The binder covers a surface of the pyrroloquinoline quinone biosynthesis peptide chaperone PqqD, from Comamonadaceae, that comprises a charged helix near the C-terminus, an adjacent pair of strands and nearby loops. All structures and binding effects described here are computed, and none is measured. The binder is an antibody Fv, and residues are numbered sequentially along each chain.

Target sequence: MSPPETAFPDLTETPALPRLSRRLRLQYEPAQGRWVLLYPEGMVQLNDSAAEILRRCDGRHTVADIVGELEALFDTRGIATQVQSLIDEGTRRGWLD

Starting design: VH: EVQLVESGGGLVQPGGSLRLSCAASGYNISTYSTNWVRQAPGKGLEWMGWISLVIGATIYADSVKGRFTFSLDTSKSTAYLQMNSLRAEDTAVYYCARDLKRYIFAYWGQGTLVTVSS VL: DIQMTQSPSSLSASVGDRVTITCKASQNIENYLAWYQQKPGKAPKALIYSASSLHSGVPYRFSGSGSGTDFTLTISSLQPEDFATYYCQQSFGPLWTFGQGTKVEIK

Predicted starting complex, target first:
Amino acid sequence: MSPPETAFPDLTETPALPRLSRRLRLQYEPAQGRWVLLYPEGMVQLNDSAAEILRRCDGRHTVADIVGELEALFDTRGIATQVQSLIDEGTRRGWLD
Amino acid sequence: EVQLVESGGGLVQPGGSLRLSCAASGYNISTYSTNWVRQAPGKGLEWMGWISLVIGATIYADSVKGRFTFSLDTSKSTAYLQMNSLRAEDTAVYYCARDLKRYIFAYWGQGTLVTVSS
Amino acid sequence: DIQMTQSPSSLSASVGDRVTITCKASQNIENYLAWYQQKPGKAPKALIYSASSLHSGVPYRFSGSGSGTDFTLTISSLQPEDFATYYCQQSFGPLWTFGQGTKVEIK
């Protein structure tokens, strides 16, 4: 049977326990005053929210675990959509397995 | 339905400036990257970079770094490409594109032609 | 920068032929490789992601293989709508690059 022509959303492919790809490292760069995602030959600067989420992508946290930790750490609520959006984007970029 | 529509292309003199727009509908441009890709007449595709509000990053290919700037206006669901110090080799059809799955551009606009007279 | 080199630059084929296009990366890119099809005057269409995974709605006659530095796009039985230019693209590094393209023409 041929597959349907409709696109399937990325969300079905987001890992249950996201893990940063082994080719990348997350590092704080004092000269830039920001966290960066290091490639072997370059880097991507991250905002603080992205960095805090990616730091917890170690293959041992669900999205819900990450949300709970960050809400507690920053004394805030209602960030589930923001966390999911970053993890979805990271998955699309091949940063998370 | 996801749609991307580029506009703002036209004829411009070398050294000039032009701003392209990429109107996005059917999704939230704040939660996806917007990629820019160009294609000179009769030539291949050239990725120019991306902007992502979620990541808080903007990446430029070396060929355009310093001369081109990406920005977003989320209230208008529109990405912008500001091009300065234009050169003849910048003559191309300019596309905006959105990824869908790991590192694939699944949604593209129709493109807008920029001609830099030599 | 990671360079992507396609072979051949062009080819002529008949409907029903098996067509093979190759793409070589200048360094190991694991499976961070996509394939696109483009017809004149149109935006590219996604075919393959992660080197071998078929994008939704793409006919099963298209397949991708390879990892590391050597990748292949195969069209098992060429159809009239398959005459187009094909591009590979890597997303392994922070700067993404396309191959120069392979034009598939009617013989």

Initially, the heavy-chain loops lie against the helix around target Glu89, Arg92 and Arg93, while the light chain meets target Arg23 and the Tyr39 to Gly42 segment. Each candidate is compared with its parent, the best design up to that point.

## Candidate 1: heavy Ile55Glu

Heavy Ile55Glu is expected to hurt binding severely. In the parent, this CDR-H2 isoleucine rests against target Glu89 and Trp95 and forms a main-chain hydrogen bond with target Asn47. The candidate cannot be placed reliably on the target, plausibly because a carboxylate is unsuited to a partly nonpolar site beside another acid. The parent is kept.

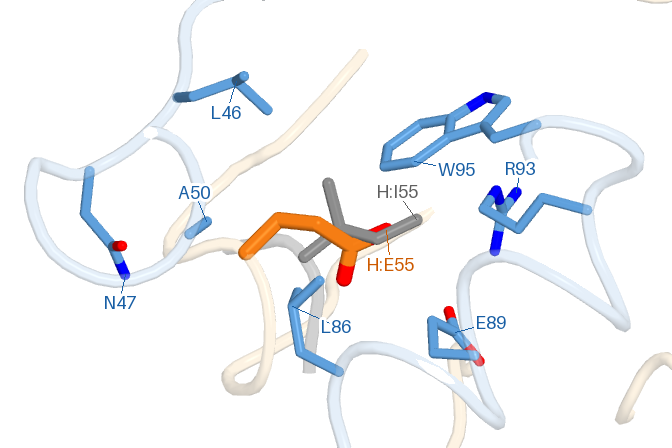
Heavy Ile55Glu near target Asn47, Glu89 and Trp95, with the old side chain in gray, the new one in orange and target residues in blue. Throughout, dashed lines are the polar contacts of just the one model drawn; the text goes by what most predictions agree on, which may be fewer bonds.

## Candidate 2: light Tyr32Phe, His55Gln and Phe92Trp

With light Tyr32Phe, His55Gln and Phe92Trp, the modelled interface improves. Phe32 in CDR-L1 gives up the tyrosine's hydrogen bonds to target Arg23 and Gly94 but lies against both residues. Trp92 in CDR-L3 keeps the contact and backbone hydrogen bond with target Arg23 and also reaches target Pro40. Gln55 only grazes the target.

Broader aromatic contact may outweigh the lost hydrogen bonds and the salt bridges lost from CDR-H3, although no single change can be credited. All three are carried forward.

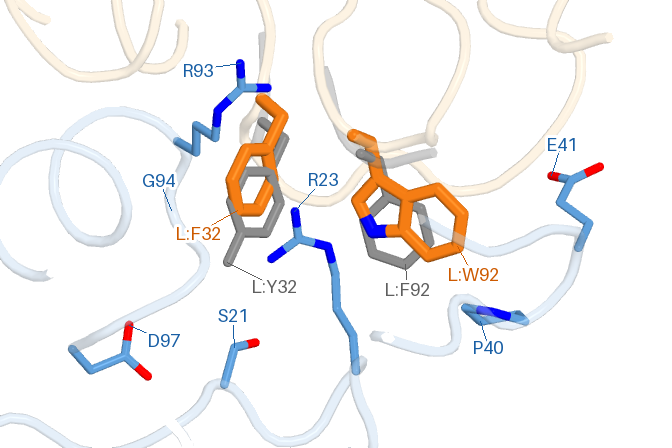
Light Phe92Trp and Tyr32Phe with target Arg23, Pro40 and Gly94.

## Candidate 3: heavy Ile55Leu

The heavy Ile55Leu candidate is predicted to bind more weakly. Leucine touches target Glu89, Arg93 and Trp95, as isoleucine does in the parent, but the main-chain hydrogen bond to target Asn47 disappears. Moving the side-chain branch away from the backbone may shift the loop, which suggests that hydrophobicity alone is insufficient here. The parent stands.

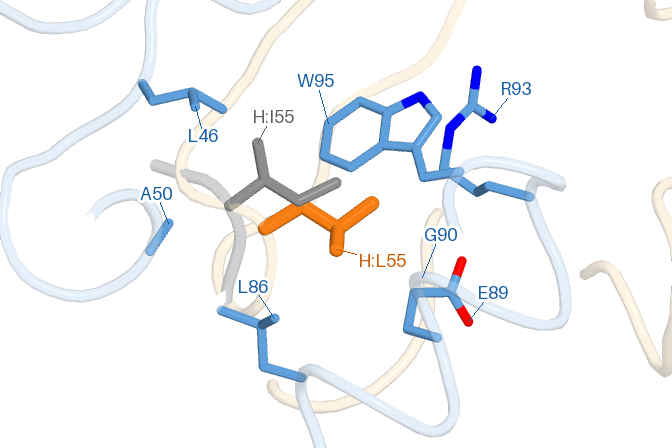
Heavy Ile55Leu beside target Glu89, Arg93 and Trp95.

## Candidate 4: light Pro94Tyr

Light Pro94Tyr is favored by the calculation. In the parent, this CDR-L3 proline contacts target Tyr39 and Gly42. Tyrosine extends the contact across target Glu41, Met43 and Val44, bonds to Glu41 through its own backbone, and hydrogen-bonds to the backbone of Met43.

A flat ring with a polar tip appears well matched to this exposed strand, enough to offset the lost contact between light Trp92 and target Pro40. This candidate becomes the parent.

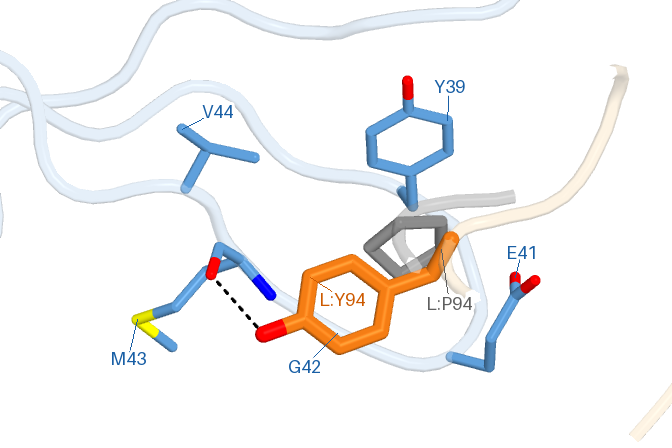
Light Pro94Tyr with target Tyr39, Glu41, Gly42, Met43 and Val44.

## Candidate 5: heavy Thr31Ile and Ser33Arg

Together, heavy Thr31Ile and Ser33Arg are strongly disfavored by the calculation. In the parent's CDR-H1, Thr31 bonds through its backbone to target Arg92, and Ser33 hydrogen-bonds to target Glu89 and Arg93. No dependable bound structure emerges for the candidate. A long cation replacing serine could crowd and repel target Arg93, but the isoleucine may also contribute. Neither change is kept.

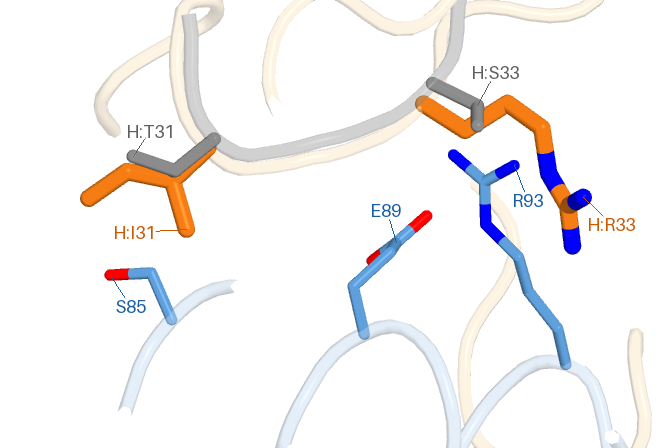
Heavy Ser33Arg and Thr31Ile with target Ser85, Glu89 and Arg93.

## Candidate 6: light Ser53Asn

Light Ser53Asn leaves predicted binding essentially unchanged. Neither small polar residue makes a persistent target contact from this CDR-L2 position. Heavy Leu100 loses its contact with target Asp10 at no evident cost, and the parent is retained.

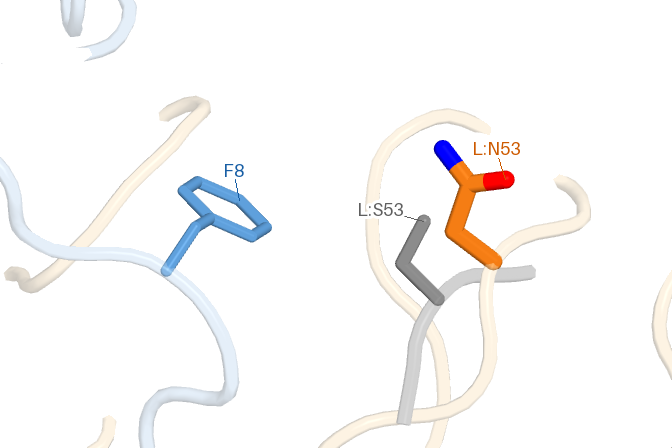
Light Ser53Asn with target Phe8.

## Candidate 7: heavy Tyr32Leu and Ile55Leu, light Tyr49Arg

The modelled interface deteriorates sharply with heavy Tyr32Leu, heavy Ile55Leu and light Tyr49Arg. Heavy Leu32 still meets target Arg92, though without an aromatic face, and light framework position 49 has no lasting target contact before or after. Heavy Leu55 adds contact with target Leu86 but again lacks the main-chain bond to target Asn47, which heavy Leu53 also releases.

The predicted loss exceeds that of Ile55Leu in candidate 3, so the other changes probably add to it. All three are discarded.

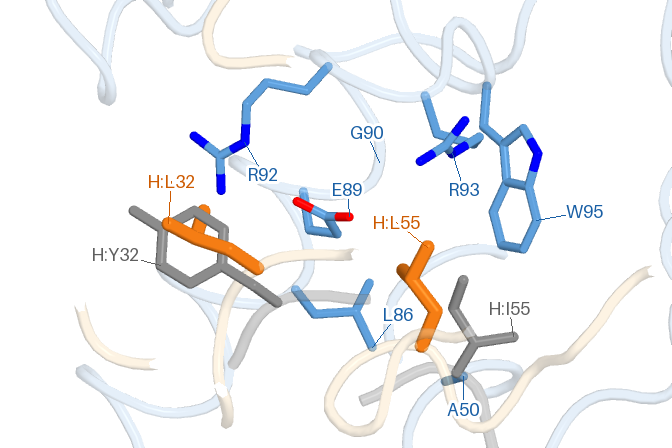
Heavy Ile55Leu and Tyr32Leu near target Leu86, Glu89, Arg92 and Trp95.

## Candidate 8: light Ser53Asp and Tyr94Asn

Combining light Ser53Asp with Tyr94Asn is expected to hurt binding. Position 53 remains out of steady contact. Asn94 keeps target Tyr39, Gly42 and the backbone bond to Glu41, but no longer reaches Met43 or Val44. Reduced strand coverage is the likelier cause, although heavy-chain bonds to target Asn47 and the helix also change. The parent is kept.

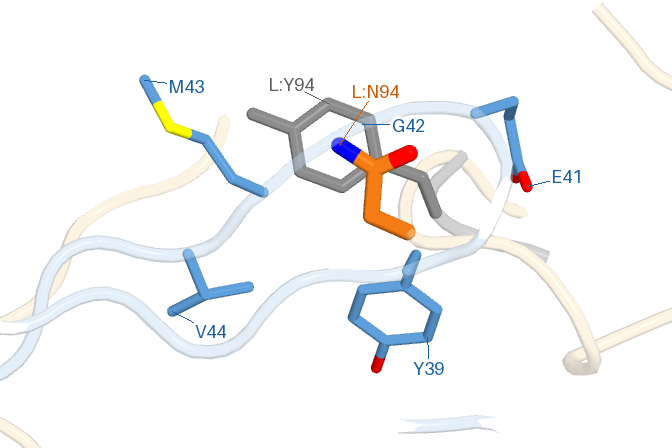
Light Tyr94Asn alongside target Tyr39 and Glu41 through Val44.

## Candidate 9: heavy Thr31His and Asp99Glu

Heavy Thr31His with Asp99Glu is neither favored nor disfavored by the calculation. His31 preserves the backbone bond to target Arg92 and adds contact with target Ser85. In CDR-H3, Glu99 loses the aspartate's salt bridge to target Arg92, while its negative charge remains near target Glu89. Gains and losses may cancel, and neither change is adopted.

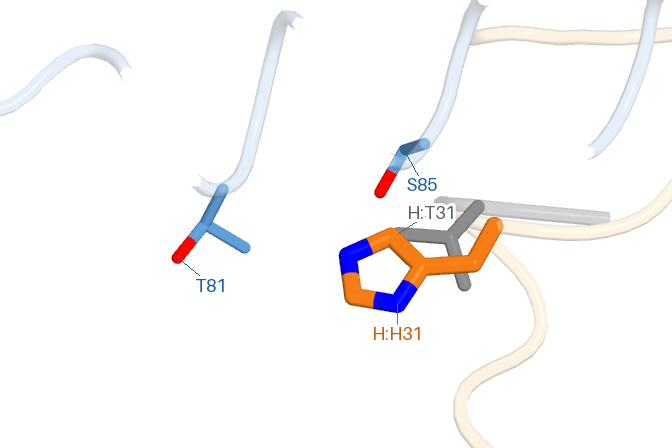
Heavy Thr31His with target Thr81 and Ser85.

## Candidate 10: heavy Ser52Thr and light Tyr94Glu

The candidate carrying heavy Ser52Thr and light Tyr94Glu is predicted to bind much more weakly. Heavy residue 52 only brushes target Glu89 in either form. Light Glu94 retains contact with target Tyr39 alone, losing the tyrosine's hydrogen bonds and the rest of the strand.

Repulsion from target Glu41 is a reasonable explanation, but CDR-H2 contacts also rearrange, so the threonine may share responsibility. The parent stands.

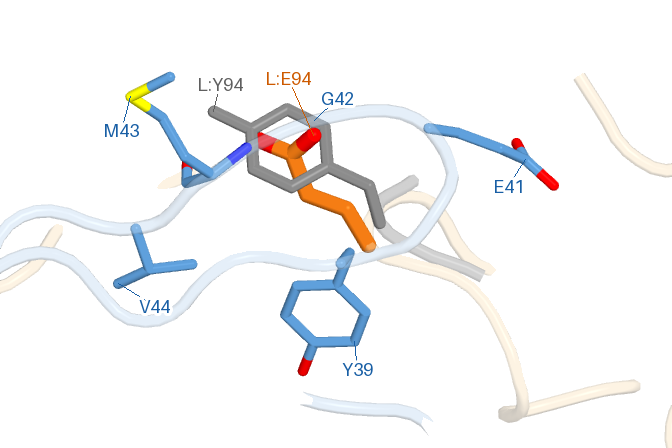
Light Tyr94Glu near target Tyr39, Glu41 and Met43.

## Candidate 11: heavy Lys101Leu and Tyr103Asp

Heavy Lys101Leu and Tyr103Asp, both in CDR-H3, are jointly disfavored by the calculation. Residue 101 makes only marginal contact before and after. Asp103 keeps the main-chain bond to target Arg92 and still touches target Arg93, but loses the tyrosine's packing against Arg92 and hydrogen bond to Arg93.

The acid forms no salt bridge with either arginine and may be penalized by nearby target Glu89, though removal of the lysine could also matter. Both changes are dropped.

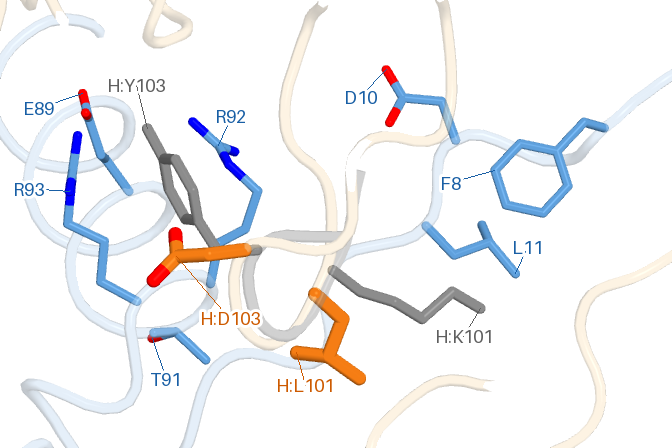
Heavy Tyr103Asp and Lys101Leu with target Glu89, Thr91, Arg92 and Arg93.

## Candidate 12: heavy Tyr103Thr and light Phe32Ser

Predicted binding stays about level with heavy Tyr103Thr and light Phe32Ser. Heavy Thr103 retains only the main-chain bond to target Arg92, and light Ser32 withdraws from target Arg23 and Gly94. Light Trp96 gains contact with target Arg93, but the contacts do not fully explain why losing both rings is tolerated. Neither ring appears essential, and the parent is retained.

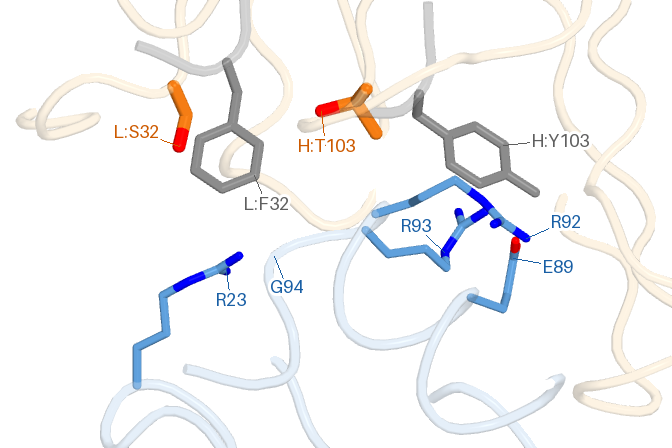
Heavy Tyr103Thr and light Phe32Ser with target Arg23, Arg92, Arg93 and Gly94.

## Candidate 13: heavy Ile55Val, light Trp92Phe and Tyr94Pro

With heavy Ile55Val and the light reversions Trp92Phe and Tyr94Pro, the modelled interface deteriorates. Valine, β-branched like isoleucine, preserves the main-chain bond to target Asn47 but falls short of target Arg93. Light Phe92 engages target Arg23 much as tryptophan does. Light Pro94 gives up target Met43, Val44 and the tyrosine's hydrogen bonds.

Undoing the gain from candidate 4 could account for the result, so the effect of valine itself remains uncertain. The parent is kept.

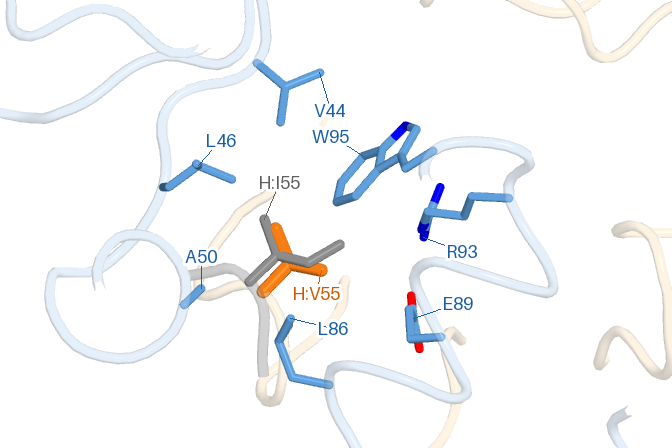
Heavy Ile55Val near target Glu89, Arg93 and Trp95.

## Candidate 14: light Ser56His and Gly93Val

Light Ser56His and Gly93Val together are expected to hurt binding greatly. In the parent, Ser56 has no stable target contact, and Gly93 just skims target Tyr39 and Glu41. The candidate has no trustworthy bound arrangement. Valine may crowd the target or prevent a loop conformation that positions light Trp92 and Tyr94, but its effect is not separated from that of the histidine. Neither change is carried forward.

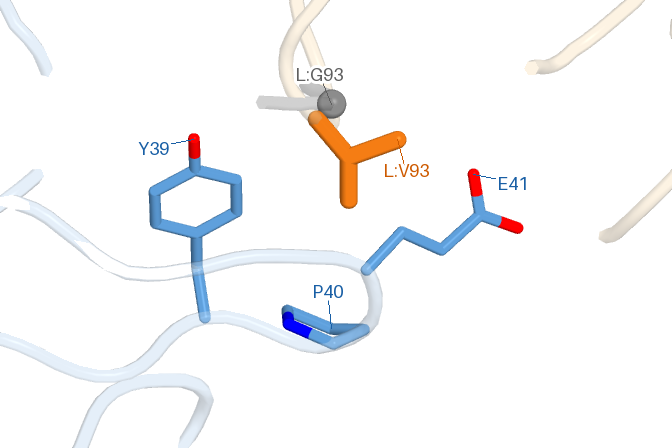
Light Gly93Val beside target Tyr39, Pro40 and Glu41.

## Candidate 15: heavy Tyr103Phe

Heavy Tyr103Phe is expected to have little effect on binding. Phenylalanine lies against target Arg92 and Arg93 and keeps the main-chain bond to Arg92, losing only the hydrogen bond to Arg93. The hydroxyl therefore seems dispensable, in agreement with the tolerated threonine. The parent stands.

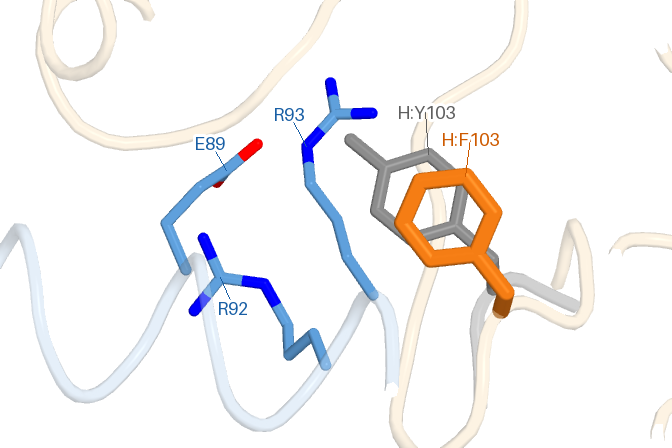
Heavy Tyr103Phe with target Glu89, Arg92 and Arg93.

## Candidate 16: light Tyr94Asn

On its own, light Tyr94Asn is predicted to bind more weakly than the parent. Asparagine touches only target Tyr39 and Gly42, and the hydrogen bonds to Glu41 and Met43 are absent. This change is thus sufficient to explain candidate 8, and it suggests that a short polar side chain cannot replace the ring's reach along the strand. Tyrosine is retained.

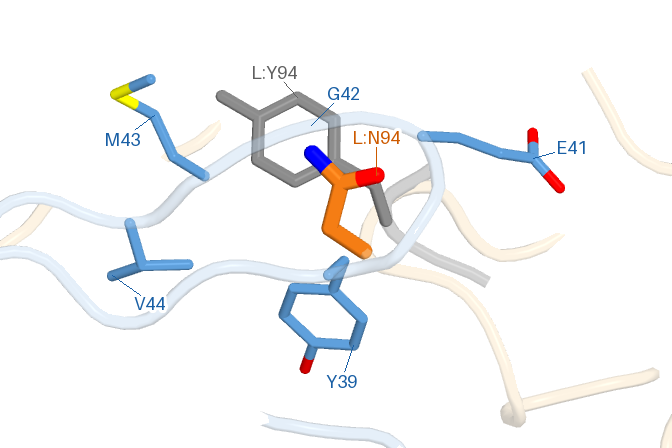
Light Tyr94Asn with target Tyr39, Gly42, Met43 and Val44.

## Candidate 17: heavy Asp99Ala and Ile104Ser

Heavy Asp99Ala with Ile104Ser is expected to help binding. The parent's Asp99 forms a salt bridge with target Arg92 but also sits close to the like charge of target Glu89. Alanine removes both interactions and only grazes Arg92, while heavy Val54 and Tyr103 gain contact with Glu89. Residue 104 has no sustained target contact in either form.

Relief of repulsion may outweigh the lost salt bridge, although an indirect effect of the serine on CDR-H3 cannot be excluded. Both changes are carried forward.

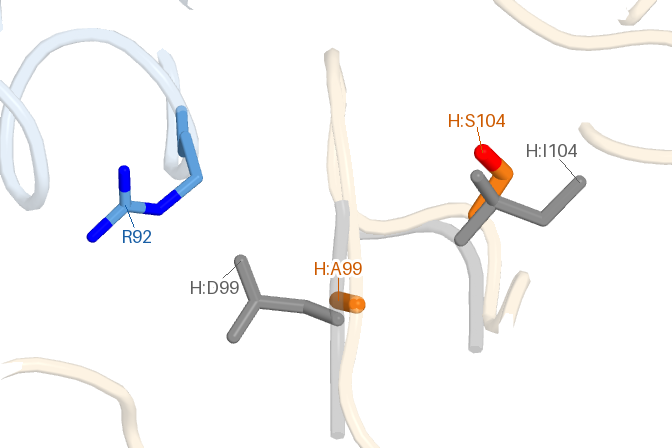
Heavy Asp99Ala and Ile104Ser with target Arg92.

## Resulting design and target preferences

Candidate 17 is the best design overall, and it is predicted to bind far more tightly than the starting design, with a confidently modelled interface. It carries heavy Asp99Ala and Ile104Ser, and light Tyr32Phe, His55Gln, Phe92Trp and Pro94Tyr.

Final design: VH: EVQLVESGGGLVQPGGSLRLSCAASGYNISTYSTNWVRQAPGKGLEWMGWISLVIGATIYADSVKGRFTFSLDTSKSTAYLQMNSLRAEDTAVYYCARALKRYSFAYWGQGTLVTVSS VL: DIQMTQSPSSLSASVGDRVTITCKASQNIENFLAWYQQKPGKAPKALIYSASSLQSGVPYRFSGSGSGTDFTLTISSLQPEDFATYYCQQSWGYLWTFGQGTKVEIK

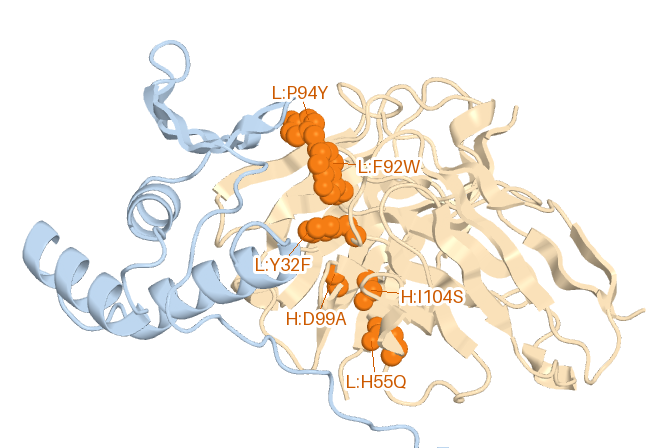
The whole final complex, with the target in pale blue, the binder in pale orange and side chains that differ from the start as orange spheres.

Along the target's Tyr39 to Val44 segment, the predictions favor tyrosine at light 94 over proline or asparagine, the clearest gain from a single change. Beside target Glu89 and Trp95, they favor isoleucine at heavy 55, with its main-chain bond to target Asn47. At target Arg23, aromatic residues at light 92 and 32 belong to a favored combination, though the ring at 32 appears replaceable.

Against the helix bearing target Glu89, Arg92 and Arg93, the favored design uses small, uncharged residues at heavy 33 and 99. Heavy 103 bonds through its main chain and tolerates tyrosine, phenylalanine or, in combination, threonine.

The predictions argue against glutamate or leucine at heavy 55 and, on evidence from combined changes only, against acids at light 94 and heavy 103 or added bulk at heavy 33 and light 93. Despite the arginines on this surface, they favor close-fitting neutral side chains and preserved backbone hydrogen bonds over added negative charge near target Glu41 and Glu89.